User: A binder for this site on the Transposase IS200-like domain-containing protein from Phycisphaerales bacterium has to cover a helical surface where small and aromatic residues lie among polar and charged ones. How can it suit both kinds of chemistry?

Target: MANTYSKLYTHIVFSTKHREPWLGADVRPKVWAYMSGIVENKDCTLVLANGWVDHAHLLVIRKPKVSESDLVGPVKSNSSRWIREQWPGMRRFAWQDGFAAFSVSHSKVDDVRRYIQNQESHHGRVSYESEFLGLLKKHGVEYDRRYVFDDGAVIAG

Starting binder: DDEDDFIIKEFEITYEGKEIKVLGIIVSPDGNEYNVSVLLEKAPDEEKLEKAITKKVTKKIKEKYKVKLSKITVRKHEVENDIVFTLKLKKKE

Predicted starting complex, target first:
Amino acid sequence: MANTYSKLYTHIVFSTKHREPWLGADVRPKVWAYMSGIVENKDCTLVLANGWVDHAHLLVIRKPKVSESDLVGPVKSNSSRWIREQWPGMRRFAWQDGFAAFSVSHSKVDDVRRYIQNQESHHGRVSYESEFLGLLKKHGVEYDRRYVFDDGAVIAG
Amino acid sequence: DDEDDFIIKEFEITYEGKEIKVLGIIVSPDGNEYNVSVLLEKAPDEEKLEKAITKKVTKKIKEKYKVKLSKITVRKHEVENDIVFTLKLKKKE
Repeated sequence: MANTYSKLYTHIVFSTKHREPWLGADVRPKVWAYMSGIVENKDCTLVLANGWVDHAHLLVIRKPKVSESDLVGPVKSNSSRWIREQWPGMRRFAWQDGFAAFSVSHSKVDDVRRYIQNQESHHGRVSYESEFLGLLKKHGVEYDRRYVFDDGAVIAG
Repeated sequence: DDEDDFIIKEFEITYEGKEIKVLGIIVSPDGNEYNVSVLLEKAPDEEKLEKAITKKVTKKIKEKYKVKLSKITVRKHEVENDIVFTLKLKKKE
């Protein structure tokens, strides 16, 4: 609408099913490029995608009418089908059900972008599970420890 | 909930006598528009290539959906060493 102004940065995180380490170095960059196309087709902007062998981080700018679910759904379903078609050894590839989404203020965008850029270095020291729980805690998101990781959960503390 | 299509191996681009590898094509119908992203592996960021892609995508959309188009815009961006062309094709009223 004409006089509507928005810049909605969202940090989205999700893992491969059962956190299987599917995403090797030759695969990851192409997956991020493909996700960029899906995001752009929804009139959103992919600022950055990165991740590790078992998960993805996306920093997106969303249109007001596009919910996180309306964006992440197609990103996951379309990319998983594409991955299975591109690599014969990945015919069983799947993303885990669910995702986390966190709002990002404009003043924090550079910090989040740097965090996402450094995923390889970060996961030399920190598991996805620890990272994910840390993000939930940092953003004040409540969760049921029994169900946070679909397969019987790794519960810290 | 319009269907997204994959056009893999049936969308070939030849540029300067060489076949350009297409990593994927994503077609997203949305009301009076079609959003199409074409992913190219290690392709040059050149105007001639962009025009060739636009022409071929436009032809495919017209044929698949039996529509006339009134406006076409193209955006491009790079992800690592790959280039993504995103076309917005507006249906003629």

Reply: In general, it must bury nonpolar surface while finding partners for the polar groups it covers. All structures and outcomes here are computed predictions, untested by experiment.

User: Each variant builds on the best design so far. What happens with F6S in a binder loop and L39Q in strand 2?

Reply: The pair is predicted to be strongly deleterious. L39 originally rests against target A33 and Y34, while F6 only grazes target N78 and R81. The variant cannot be placed reliably. A polar amide may suit the A33 and Y34 patch poorly, though the two changes are not separated.

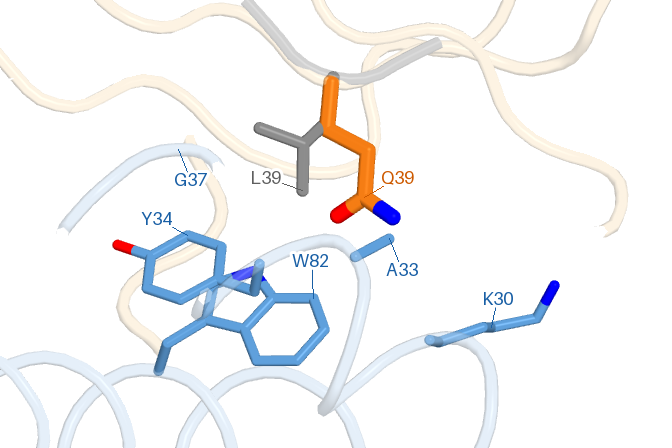
L39Q overlaid on the earlier pose, with the old side chain gray, the new one orange, and target K30, A33, Y34 and W82 blue. In every panel, a dashed line is a polar contact in that particular model; the description keeps to bonds found in a majority of the models.

User: What about R75Q in strand 3 with E80N in a loop?

Reply: This is computed to be unfavorable. Neutral glutamine loses the salt bridge from R75 to target E40, and N80 only brushes target P29 and W32, where E80 lay against P29. Either loss could contribute.

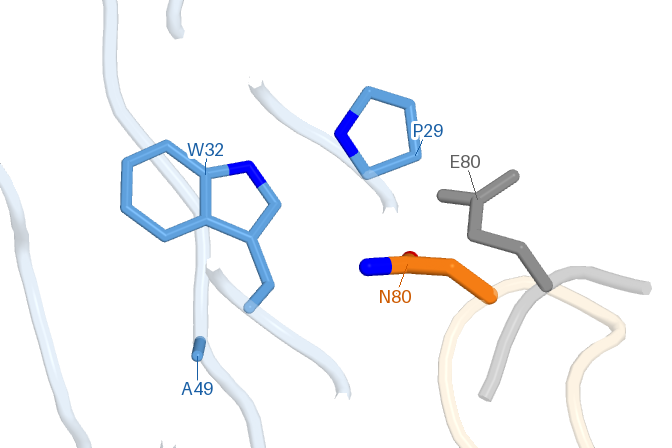
E80N beside target P29, W32 and A49.

User: And T14S in a loop with T86I in strand 4?

Reply: They are predicted to diminish binding greatly. Position 14 has no consistent contact either way, and I86 meets target E40 as threonine did. Elsewhere, binder E41 loses its salt bridge to target K30. The local contacts do not explain so large a drop.

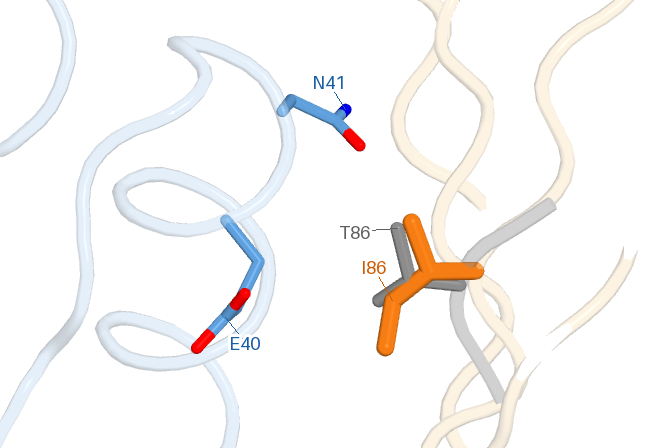
T86I near target E40 and N41.

User: How about I8L in a loop and D82E in strand 4?

Reply: This variant is predicted to be beneficial, and both changes carry forward. Position 8 makes no lasting contact before or after. E82 settles against target K30 and A33, which aspartate hardly reached, and binder L39 gains contact with target W82. Glutamate's extra methylene may supply useful reach, although I8L could also contribute.

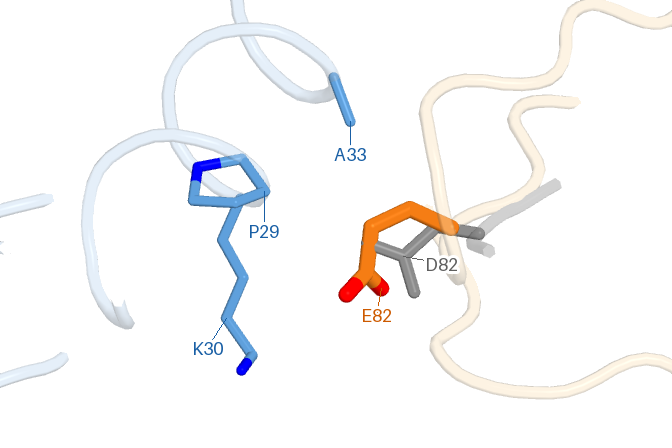
D82E with target P29, K30 and A33.

User: What do K9R in a loop and L39A do?

Reply: They are computed to be highly unfavorable, leaving no dependable pose. K9 only skims target E85, whereas L39 lies against target A33, Y34 and W82. Alanine is probably too short to fill that space. Both replacements of L39 fit a need for nonpolar bulk, but neither is made alone.

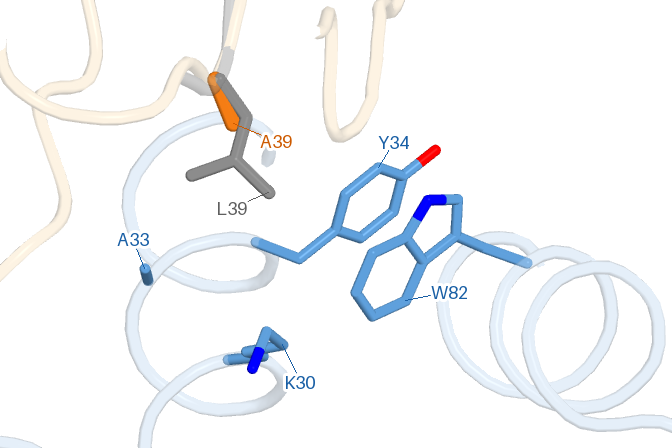
L39A overlaid on the earlier pose, near target A33, Y34 and W82.

User: And D5V in a loop with H77Y in strand 3?

Reply: The combination is predicted to diminish binding sharply, and its placement is uncertain. In the best design so far, D5 forms a salt bridge with target K42, and H77 leans on target E40. Valine cannot keep that charge pair, and tyrosine may be too large for its surroundings.

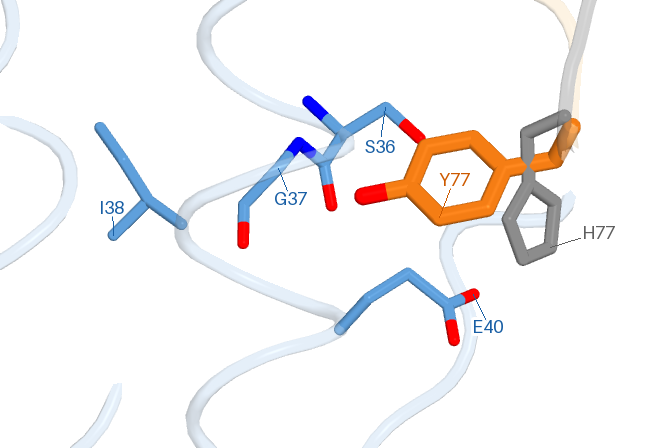
H77Y overlaid on the earlier pose, beside target S36, G37, I38 and E40.

User: What does V27I in strand 1 do alone?

Reply: It is predicted to be neutral and is not kept. Either side chain makes only glancing contact with target N41, so the added carbon probably has little to cover. Binder D5 gains a backbone hydrogen bond to target R81, without evident benefit.

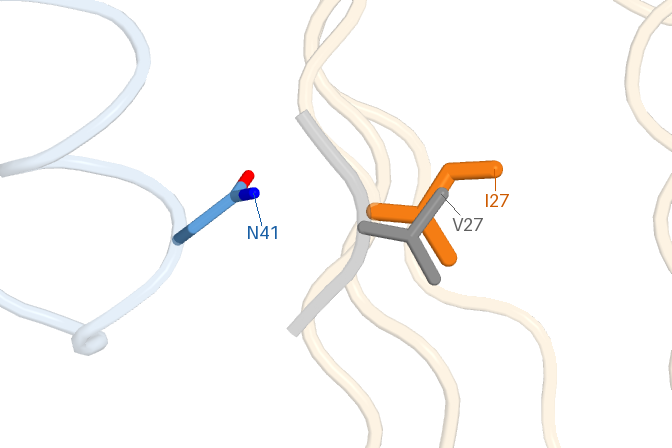
V27I next to target N41.

User: How do D5Y and the strand 1 change G24M fare?

Reply: Together they are predicted to be severely deleterious. No trustworthy pose emerges. Tyrosine removes the charge that pairs with target K42, while methionine adds bulk where glycine lightly touches target Y34 and W82. Lost attraction, crowding or both could be responsible.

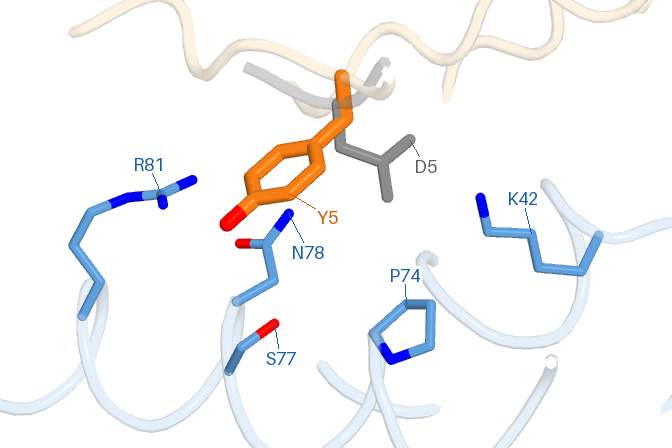
D5Y overlaid on the earlier pose, among target K42, P74, N78 and R81.

User: What about D5N with N35F in strand 2?

Reply: This is computed to be very unfavorable, and the binder sits differently. N5 contacts and hydrogen bonds to target Y34 instead of pairing with K42. F35 lies against target E40 and N41 but lacks the hydrogen bonds that N35 made with N41. Those original polar links may help position the binder.

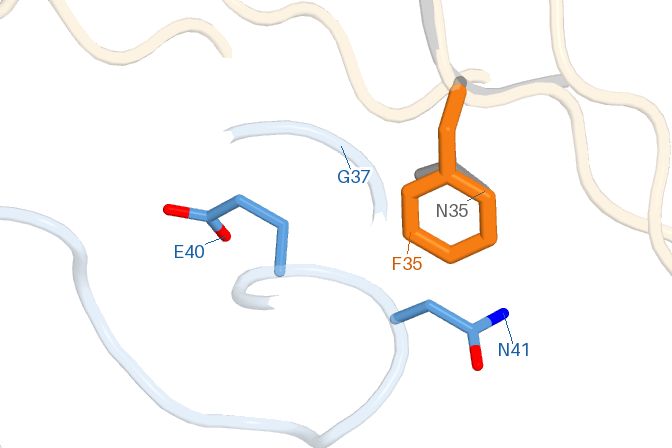
N35F with target G37, E40 and N41, the old binder overlaid on the new pose.

User: And the loop changes F6V and V79F?

Reply: They are predicted to boost binding, so both join the best design so far. Position 6 has no persistent contact in either form. V79 touched target W32 and A33, while F79 covers A33 and S36. Binder E82 gains a salt bridge to target K30 and contact with target P29, which binder E80 gives up. The broad ring may fit this helix surface better, though its effect is not isolated.

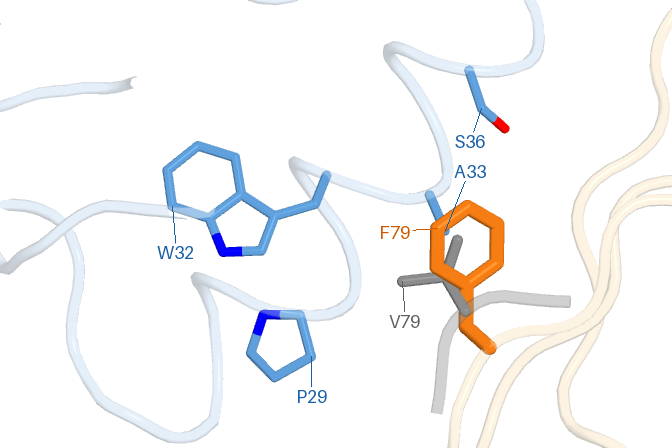
V79F beside target P29, W32, A33 and S36.

User: What follows from S28E in strand 1?

Reply: This single change is predicted to be strongly deleterious. Serine nestles against target N41 and hydrogen bonds to it. Glutamate instead forms a salt bridge with target K42, and the binder shifts. The new charge pair apparently cannot replace the close fit at N41.

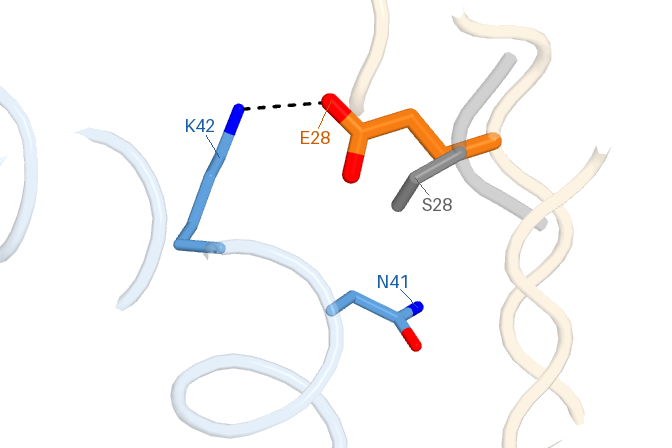
S28E near target N41 and K42.

User: And I26L, on the same strand?

Reply: It is computed to be favorable and is kept. Isoleucine contacts target Y34, G37 and I38, whereas leucine contacts I38 and N78, retaining the backbone hydrogen bond to target N41. The side chains are isomers, so the gain likely reflects shape, with the branch farther from the backbone.

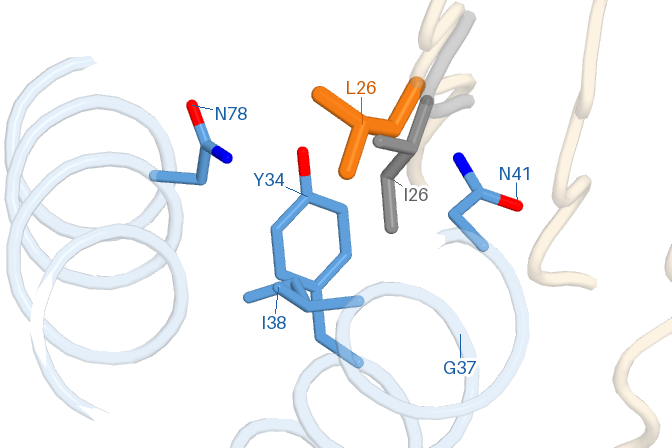
I26L among target Y34, G37, I38, N41 and N78.

User: How does K88Y in strand 4 turn out?

Reply: Binding is predicted to diminish greatly. Lysine's salt bridge with target D43 disappears, the binder moves, and tyrosine merely grazes target E20 and R92. A positive charge may matter here because binder D30 and E33 also sit near that acidic target residue.

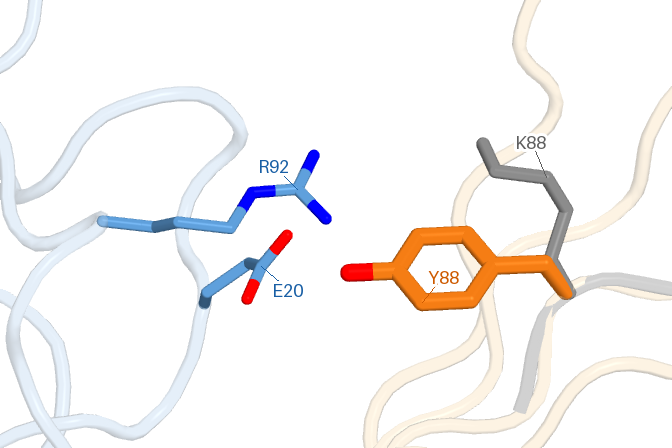
K88Y with target E20 and R92, the old binder overlaid on the new pose.

User: What about L26Q?

Reply: It is computed to be highly unfavorable. Leucine fits against target I38 and N78, but the glutamine variant has no reliable placement. With similar size and much greater polarity, glutamine is probably costly to bury here.

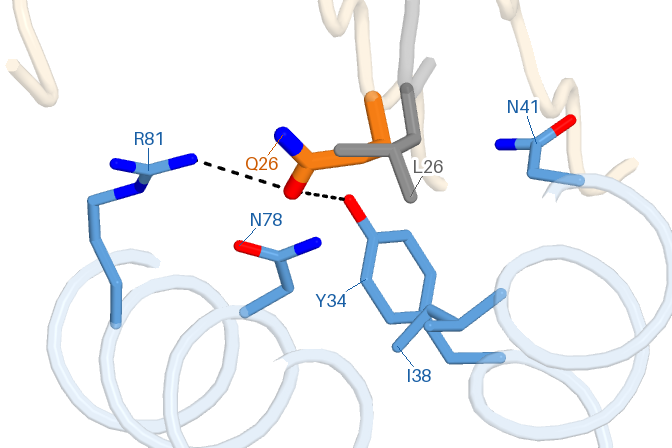
L26Q overlaid on the earlier pose, near target Y34, I38, N41 and N78.

User: And S28D together with E82F?

Reply: The pair is predicted to be severely deleterious. D28 stays against target N41 and pairs with target K42, but loses serine's hydrogen bond. F82 still covers target P29, K30 and A33, without the salt bridge. Binder D5 loses its links to target K42 and N78, and binder I7 leaves target R81. New contacts from binder R75 and F79 apparently do not compensate. D28 may compete with D5 for the same lysine, though E82F could share responsibility.

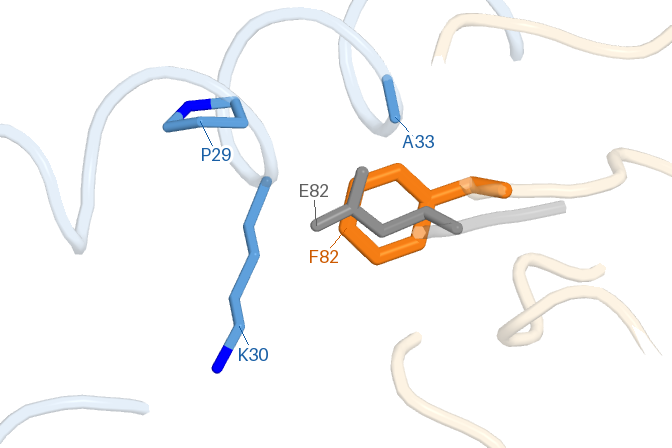
E82F against target P29, K30 and A33.

User: Which design is best overall?

Reply: The one carrying F6V, I8L, I26L, V79F and D82E, which together are predicted to boost binding greatly over the start.

Its sequence: DDEDDVILKEFEITYEGKEIKVLGILVSPDGNEYNVSVLLEKAPDEEKLEKAITKKVTKKIKEKYKVKLSKITVRKHEFENEIVFTLKLKKKE

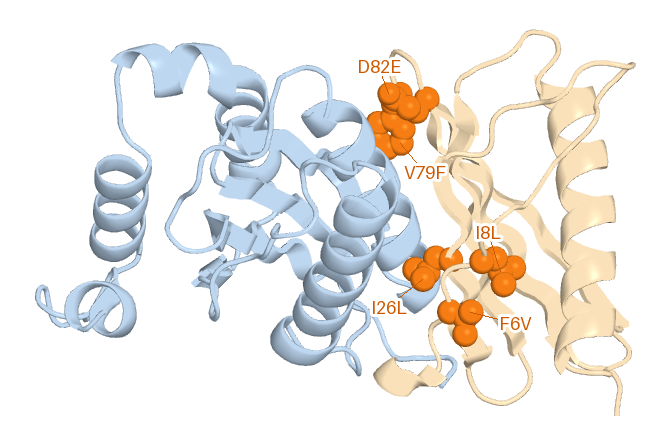
The whole final complex, with the target pale blue, the binder pale orange and the changed side chains as orange spheres.

User: What does this target want from a binder?

Reply: The predictions favor nonpolar side chains on the helical face: binder L26 against target I38 and N78, and L39 against target A33, Y34 and W82. Around target N41, they favor compact hydrogen bonding residues, namely binder S28, N35 and S37. They also favor complementary charges, with binder D5, R75 and K88 meeting target K42, E40 and D43 respectively. An aromatic ring at binder position 79 and a glutamate at 82, reaching target K30, appear helpful too.

The evidence is clearest at binder positions 26, 28 and 88, where single changes argue against burying a polar amide, trading serine for a long acid, or replacing lysine with a neutral ring. Paired changes also suggest avoiding a small or polar residue at 39, a bulky nonpolar one at 35, and loss of charge at 5, 75 or 82.